The target was a bacterial four-helix bundle protein, possibly one domain of a longer chain. The site comprised two helical stretches and their adjoining loops, where hydrophobic side chains lay among charged and polar ones. The binder was a nanobody, numbered here sequentially along its chain. All structures and binding effects were computed, and none was measured.

Target sequence: MLKSYKDLEVYKISYKTALSLHQMTLEFPKHEQYELGSQMRRAATSIPLNIVEGFGRRSSSTDFKNFLRIALGSCNEVMVLLEMIKDLGYLENKVFQELNETYDHLARQIYRLLESWK

Starting nanobody: EVQLVESGGGLVQAGGSLRLSCAASGFNLNYSIFGWYRQAPGKQRVVVASIYGPVSTDYPDSVKGRFTISRDNAKNTVYLQMNSLKPEDTAVYYCAKEPFIKGAYIHWGQGTQVTVSS

Folding the sequences together gives this model.
């Protein structure tokens, strides 16, 4: 039985990874901190925030699912941004693969929750 | 602020084992990159173990099979298990938080001495 949004694994993963991406964006060259870094922080933060908003409205299945779809979209945005910073030469491929796999896994878990919610 | 404090060093006989600990604070350990480095007298500081992402590890051939890096996210601690120790493993061992971004700053601990007698 779910008592709080904090019981959701998708919340736990999305919150911790958002903090890590925030820390990563502080390592960028100054101009990227305000450009790609800003976009990454917004996209990463959007995931747990939309999960929490949807959970708070979960008595409406439609409402919860809509917020989960927004969170999924933000996962895809993060993964595109990660690929961009790898292609720009900022990330080692091993680091990119680990972060990308983390967000792909998170997206799959959000999708399972979305599909199973009644 | 990032803080790293090593412990567990000491004197050990060849063939013995030692477990180093690195207590970390000021960031989310779970998705950070860590390394153990060592510096023998008169030598350059070199990596002996890396952990990145949830499970990915890497070791140079000189220690592969003998050294194991791990992390305990609940305790915010990174470990180095050193087995089958040799006199040539004698060095100061440093824990390091590695940047995600190429060329960014590495955060170092103060080091712990490991001495392996024959």
């Amino acid at each position: 039985m779910l008592k709080s949004y904090k019981d959701l694994e998708v919340y736990k993963i999305s919150y911790k990874t958002a903090l890590s991406l925030h820390q990563m964006t502080l390592e960028f060259p100054k101009h990227e901190q305000y450009e790609l870094g800003s976009q990454m922080r917004r996209a990463a933060t959007s995931i747990p925030l939309n999960i929490v908003e949807g959970f708070g409205r979960r008595s409406s299945s439609t409402d919860f699912k809509n917020f989960l779809r927004i969170a999924l979209g933000s996962c895809n945005e993060v993964m595109v941004l990660l690929e961009m910073i790898k292609d720009l030469g900022y990330l080692e491929n091993k680091v990119f693969q680990e972060l990308n796999e983390t967000y792909d896994h998170l997206a799959r878990q959000i999708y399972r929750l979305l599909e199973s919610w009644k | 602020e990032v803080q790293l404090v090593e412990s567990g060093g000491g004197l050990v006989q060849a063939g013995g084992s030692l477990r180093l600990s690195c207590a970390a604070s000021g960031f989310n350990l779970n998705y950070s990159i860590f390394g153990w480095y060592r510096q023998a007298p008169g030598k350059q500081r070199v990596v002996v173990a890396s952990i990145y992402g949830p499970v990915s590890t890497d070791y140079p051939d000189s220690v592969k099979g003998r050294f194991t890096i791990s992390r305990d996210n609940a305790k915010n601690t990174v470990y180095l298990q050193m087995n089958s120790l040799k006199p040539e493993d004698t060095a100061v061992y440093y824990c390091a938080k590695e940047p995600f971004i190429k060329g960014a700053y590495i955060h170092w601990g103060q080091g712990t001495q490991v001495t392996v007698s024959s």

The starting nanobody used all three complementarity-determining regions (CDRs). CDR1 reached target Lys16, Thr17, Ser20, Val95 and Thr102, CDR2 met target Lys94 and Glu98, and CDR3 covered the area around target Met24, Glu27 and Tyr90. Each mutation was made on the running best, initially this design, and compared with it.

## Trial 1: Lys102 to Leu

Mutating CDR3 Lys102 to Leu left predicted binding about the same. Lysine had made a backbone-to-backbone hydrogen bond with target Tyr90 and rested against Tyr90 and Glu92. The variant adopted a different pose, with leucine against target Glu9, so the tie did not show that the two residues were interchangeable at the original site. Lysine was retained.

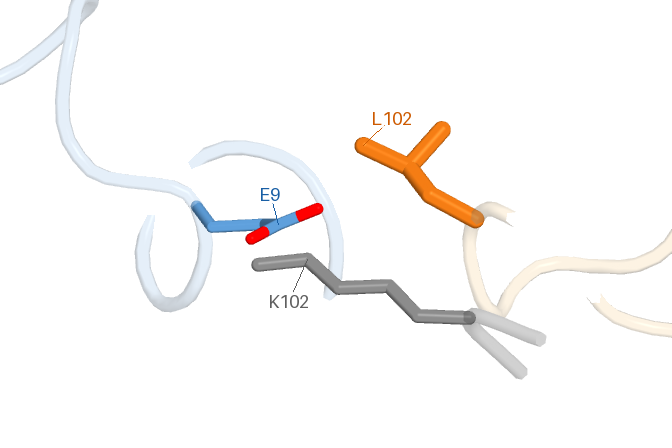
Lys102 to Leu near target Glu9, with the old binder laid onto the new pose, the old side chain gray, the new one orange and the target blue. Dashes in these pictures mark polar contacts in a single prediction; the text counts only contacts that most of the models share.

## Trial 2: Phe100 to Ile

With CDR3 Phe100 changed to Ile, predicted affinity fell sharply. Phenylalanine had lain against target Met24, Glu27 and Leu99 while its backbone hydrogen-bonded to Glu27. The variant could not be placed reliably and was discarded. A smaller, branched side chain probably could not cover this patch as the flat ring had.

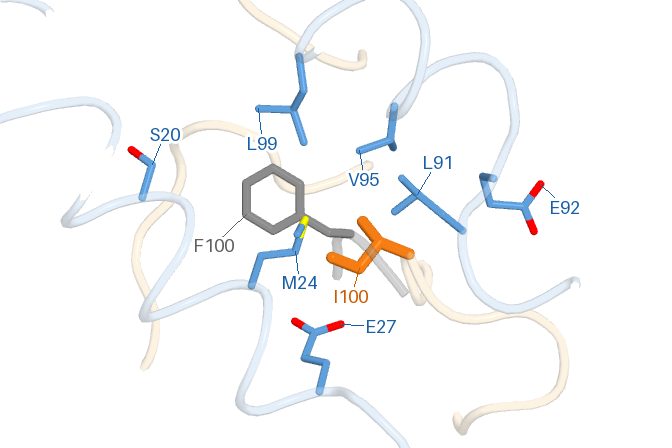
Phe100 to Ile among target residues including Met24, Glu27 and Leu99.

## Trial 3: Pro54 to Asn

Changing CDR2 Pro54 to Asn made little difference to predicted binding. Proline had only grazed target Glu98, and asparagine found no lasting partner, so little contact was at stake. The running best kept proline.

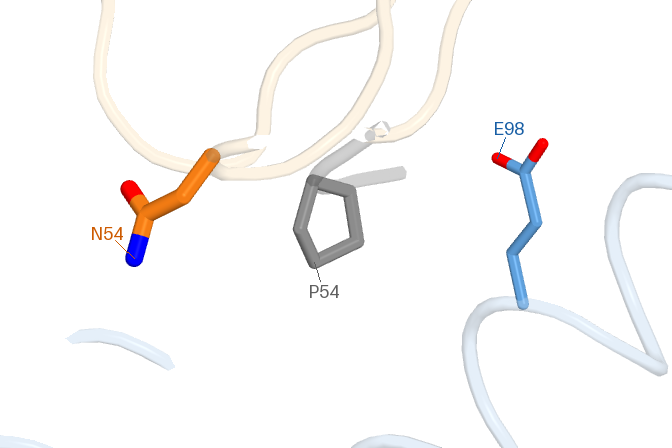
Pro54 to Asn beside target Glu98.

## Trial 4: Asp58 to Ala

When CDR2 Asp58 was mutated to Ala, predicted affinity held steady. The salt bridge to target Lys94 disappeared with nothing in its place. It apparently contributed little, as often happens when water competes for charged groups. The mutation was not carried forward.

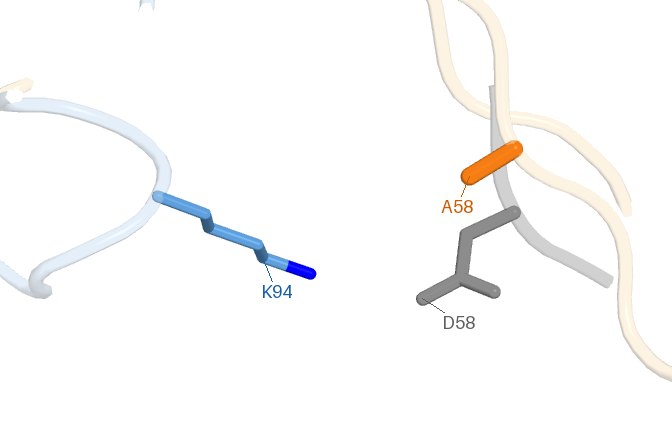
Asp58 to Ala beside target Lys94.

## Trial 5: Lys97 to Ser

Mutating CDR3 Lys97 to Ser made the nanobody far less likely to bind, by the model. Lysine had merely brushed target Glu27, yet the variant had no dependable pose. So slight a contact did not explain the loss. Lysine, which was retained, may instead have supported the loop's shape.

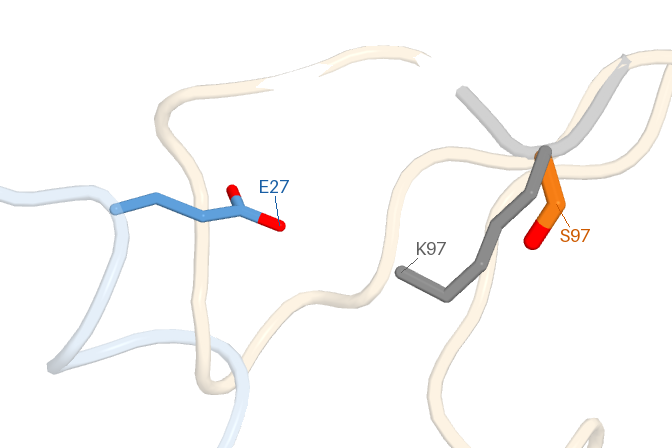
Lys97 to Ser near target Glu27, with the variant laid onto the earlier pose.

## Trial 6: Phe100 to Leu

With CDR3 Phe100 changed to Leu, predicted binding was weaker, and phenylalanine stayed. The placement against target Met24, Glu27 and Leu99 again gave way to an uncertain pose. Leucine cost less than isoleucine, but both results suggested that hydrophobicity alone was insufficient here.

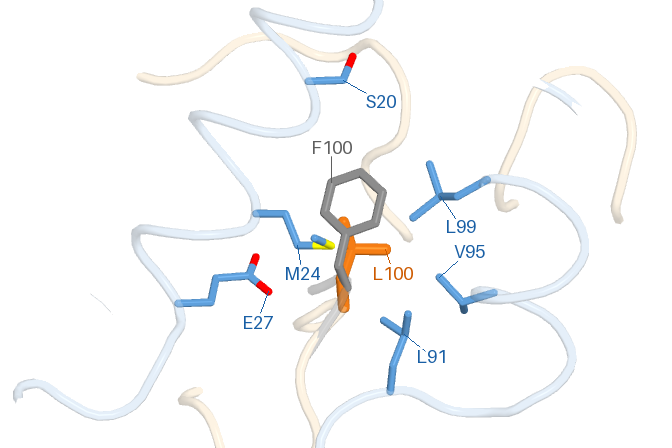
Phe100 to Leu among target residues including Met24, Glu27 and Leu99.

## Trial 7: Gly53 to Tyr

On mutation of CDR2 Gly53 to Tyr, predicted affinity rose, giving a new running best. Glycine had scarcely reached target Glu98, whereas tyrosine lay against target Thr17 and Ser20, plausibly filling unused space. Binder Tyr31 exchanged its contact with target Thr17 for Leu19, and binder Phe100 gained target Val95.

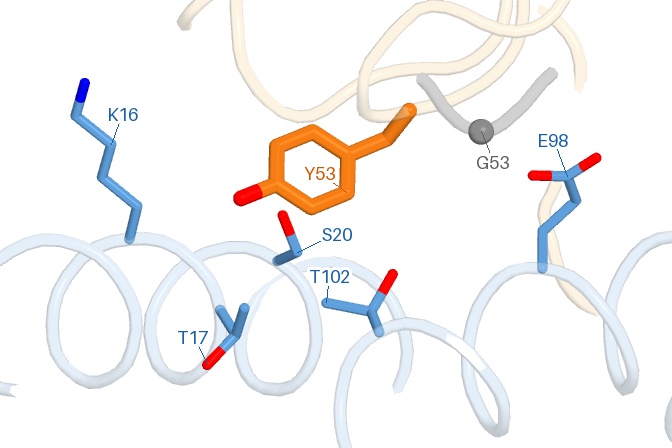
Gly53 to Tyr with target Lys16, Thr17, Ser20, Glu98 and Thr102.

## Trial 8: Ser32 to His

Changing CDR1 Ser32 to His made predicted binding stronger, and the mutation was kept. Serine had made no consistent contact, but the larger histidine reached target Gln23. Binder Asn30 also gained a hydrogen bond and packing with target Lys16, so the benefit may have been spread along the loop.

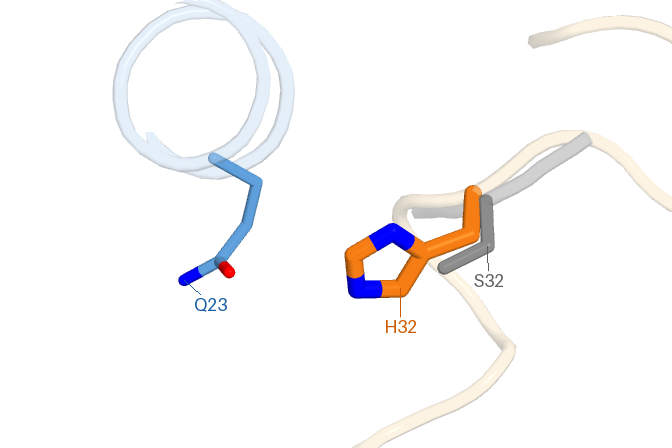
Ser32 to His beside target Gln23.

## Trial 9: Ser56 to Asn

When CDR2 Ser56 was mutated to Asn, predicted affinity fell, so serine remained. Both residues touched and hydrogen-bonded to target Glu98. However, binder Asn30, Tyr31 and Tyr52 lost packing against target Lys16, Ser20 and Val95, respectively. The longer side chain may have nudged the interface, at a cost that a regained salt bridge from binder Asp58 to target Lys94 did not offset.

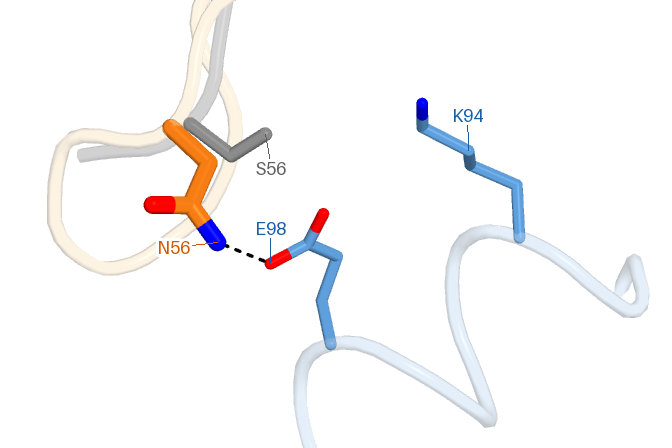
Ser56 to Asn near target Lys94 and Glu98.

## Trial 10: Ala104 to Arg

Mutating CDR3 Ala104 to Arg left the nanobody less likely to bind, by the model. Alanine had only skimmed target Glu27, while arginine pressed against it and hydrogen-bonded to the backbones of target Glu27 and Phe28. Binder Asn30 and Tyr31, however, lost their contacts with target Lys16, which perhaps outweighed the local gain. Alanine was retained.

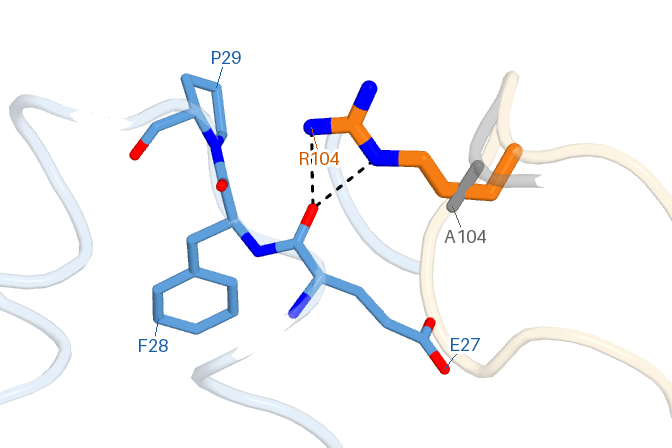
Ala104 to Arg near target Glu27, Phe28 and Pro29.

## Trial 11: Phe100 to Trp

The change of CDR3 Phe100 to Trp weakened predicted binding and was dropped. Tryptophan kept phenylalanine's contacts and added target Ser20. Other contacts formed elsewhere, but binder Asn30 and Tyr31 again let go of target Lys16. Together with the aliphatic variants, this suggested a patch suited to an aromatic ring of phenylalanine's size.

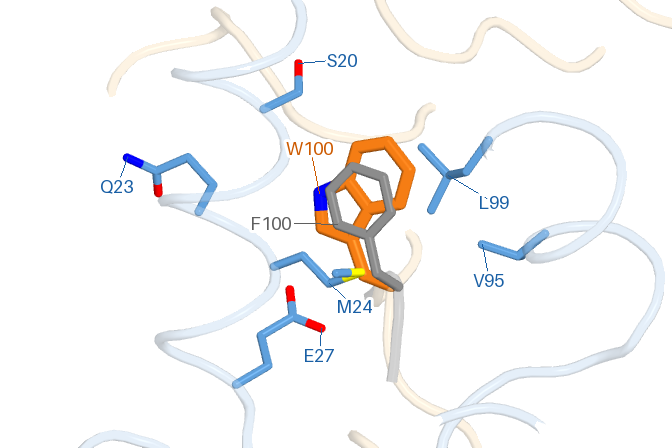
Phe100 to Trp with target Ser20, Gln23, Met24, Glu27, Val95 and Leu99.

## Trial 12: Tyr53 to Ile

With CDR2 Tyr53 changed to Ile, predicted affinity was essentially unchanged. In the running best, tyrosine touched target Lys16, Thr17, Ser20 and Leu99 and hydrogen-bonded to the first two. Isoleucine kept only the packing against Lys16 and Ser20. Some packing was lost elsewhere, but binder Pro54 gained a backbone hydrogen bond to target Lys16 and contact with Thr102, possibly compensating. Tyrosine stayed.

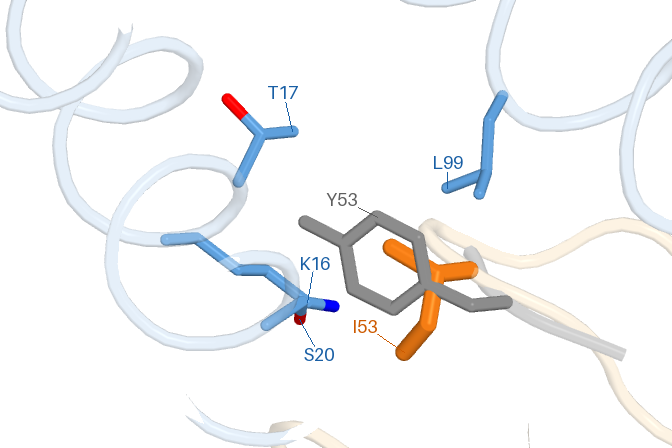
Tyr53 to Ile with target Lys16, Thr17, Ser20 and Leu99.

## Trial 13: Tyr31 to Asn

After mutation of CDR1 Tyr31 to Asn, predicted binding was weaker. Tyrosine had spanned target Lys16, Leu19 and Ser20, whereas asparagine touched and hydrogen-bonded to Ser20 alone. Binder Asn30 also lost target Lys16, and binder Tyr53 lost a hydrogen bond to target Thr17. The broad ring, which was retained, seemed to help seat its neighbors.

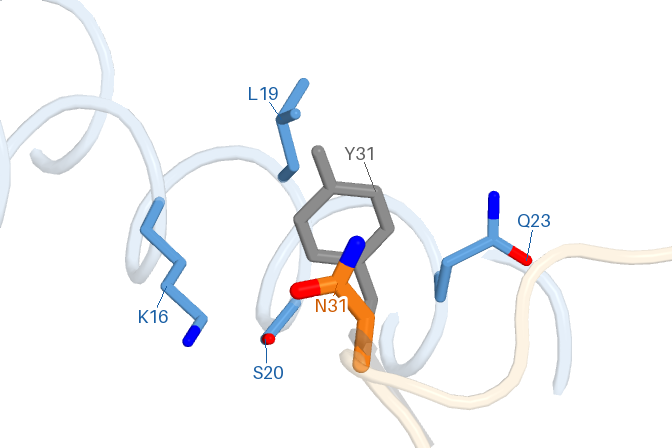
Tyr31 to Asn with target Lys16, Leu19, Ser20 and Gln23.

## Trial 14: Glu98 to Asp

When the nanobody's own Glu98, in CDR3, was changed to Asp, predicted affinity fell steeply. Glutamate had no stable target contact to account for this, yet the variant lacked a reliable pose and was rejected. Shortening the side chain by one methylene may have disturbed interactions within the binder.

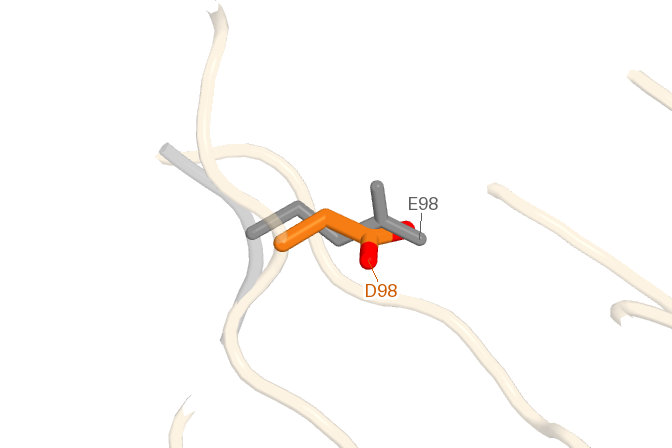
Binder Glu98 to Asp, with the variant laid onto the earlier pose.

## Trial 15: Val55 to Gly

Mutating CDR2 Val55 to Gly made the nanobody more likely to bind, by the model, and this became the running best. Neither residue consistently touched the target, and binder Ser56 lost packing against target Glu98, so contacts did not explain the gain. Glycine's backbone freedom may have eased the turn.

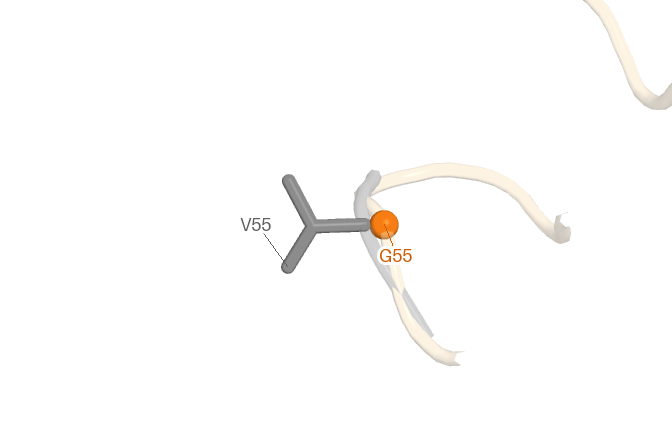
Val55 to Gly in the binder.

## Trial 16: Pro54 to Leu

With CDR2 Pro54 changed to Leu, predicted binding was much weaker, and proline stayed. Proline had lightly brushed target Lys16, Glu98 and Thr102, whereas leucine settled against Thr102. Binder Tyr53 also reached that residue but lost a hydrogen bond to target Thr17, and binder Arg71 approached the likewise positive target Lys16. Since asparagine had been tolerated, albeit in an earlier background, leucine's bulk seemed a likelier cause than the loss of proline.

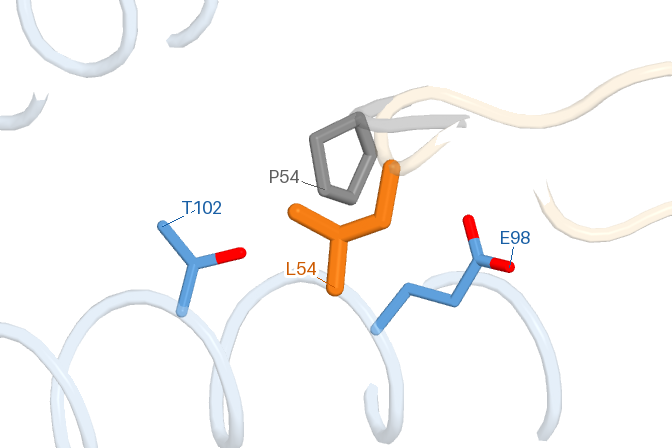
Pro54 to Leu near target Glu98 and Thr102.

## Trial 17: His32 to Asn

Changing CDR1 His32 to Asn lowered predicted affinity. Histidine had rested against target Gln23, which asparagine hardly reached. As serine had also lacked this contact, the ring's reach probably mattered, and histidine was kept.

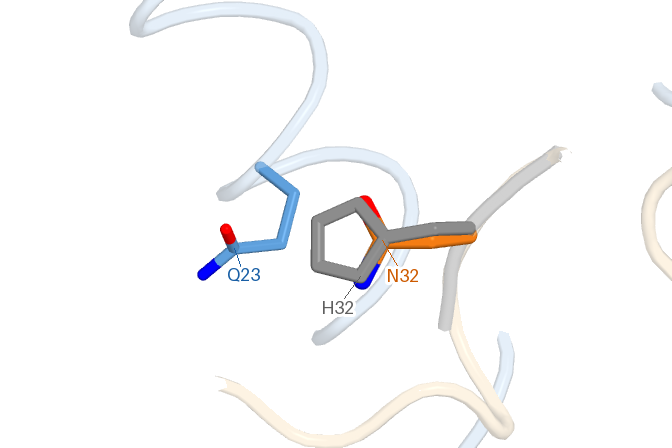
His32 to Asn beside target Gln23.

## Trial 18: Tyr53 to Ile

The mutation of CDR2 Tyr53 to Ile, now alongside Gly55, again left predicted binding about level. Tyrosine's hydrogen bonds to target Thr17 vanished, while isoleucine kept contact with target Ser20 and hydrogen-bonded through its backbone to Lys16. Binder Tyr52 and Phe100 lost target Val95, and binder Arg71 neared target Lys16. Tyrosine remained, although filling the space by Ser20 appeared to matter more than its particular hydrogen bonds.

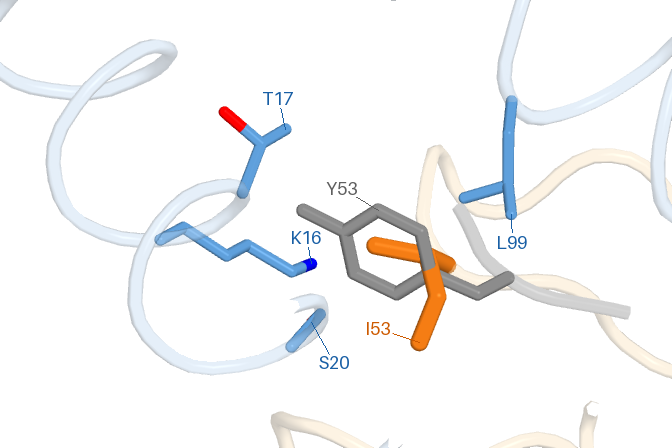
Tyr53 to Ile near target Lys16, Thr17, Ser20 and Leu99.

## Trial 19: Leu29 to Val

On mutation of CDR1 Leu29 to Val, predicted affinity rose, and valine was adopted. Neither residue made a persistent target contact, leaving the gain unexplained. The smaller side chain may have altered how CDR1 sat against the nanobody's core.

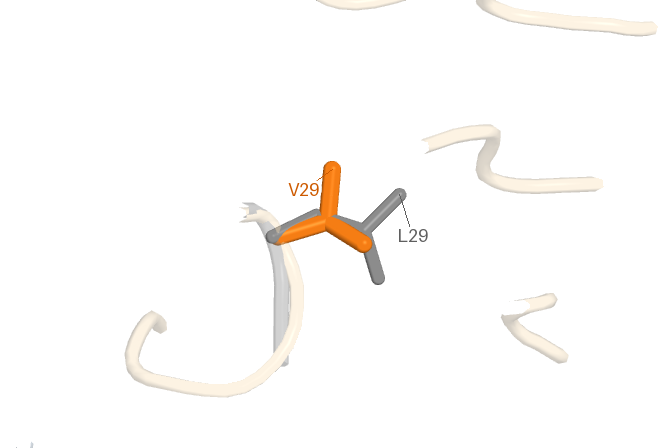
Leu29 to Val in the binder.

## The resulting design

The overall best combined Gly53 to Tyr, Ser32 to His, Val55 to Gly and Leu29 to Val. Its predicted binding was far stronger than that of the start, and its interface was modelled with confidence.

Final nanobody: EVQLVESGGGLVQAGGSLRLSCAASGFNVNYHIFGWYRQAPGKQRVVVASIYYPGSTDYPDSVKGRFTISRDNAKNTVYLQMNSLKPEDTAVYYCAKEPFIKGAYIHWGQGTQVTVSS

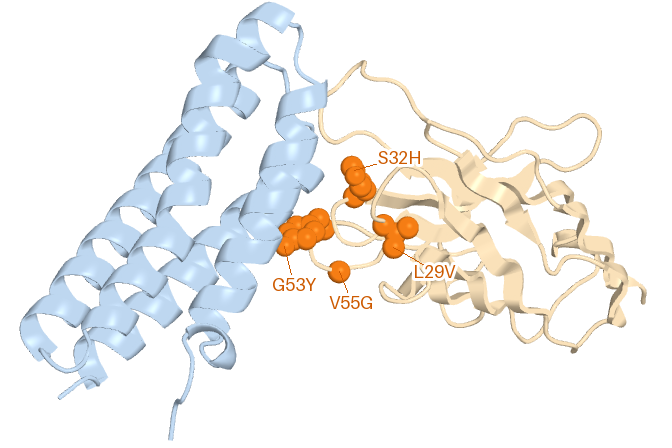
The final complex, with the target pale blue, the binder pale orange and side chains that differ from the start as orange spheres.

In CDR3, the predictions favored phenylalanine at binder position 100, over target Met24, Val95 and Leu99. Beside it, binder Ile101 covered target Phe28 and Tyr90, and the loop's backbone hydrogen-bonded to target Glu27 and Tyr90. Along the target helix from Lys16 to Gln23, they favored side chains with breadth and reach: tyrosine at binder position 31, histidine at 32, and tyrosine or isoleucine at 53. On the other helix, a small serine at binder position 56 suited target Glu98, while binder Ile33 and Tyr52 met target Val95, although these two, like Ile101, were never varied.

Among binder residues with little or no target contact, the predictions favored Val29 and Gly55 and the preservation of Lys97 and Glu98. They disfavored isoleucine, leucine or tryptophan at position 100, leucine at 54, and larger side chains that added contacts at the expense of CDR1's hold on target Lys16.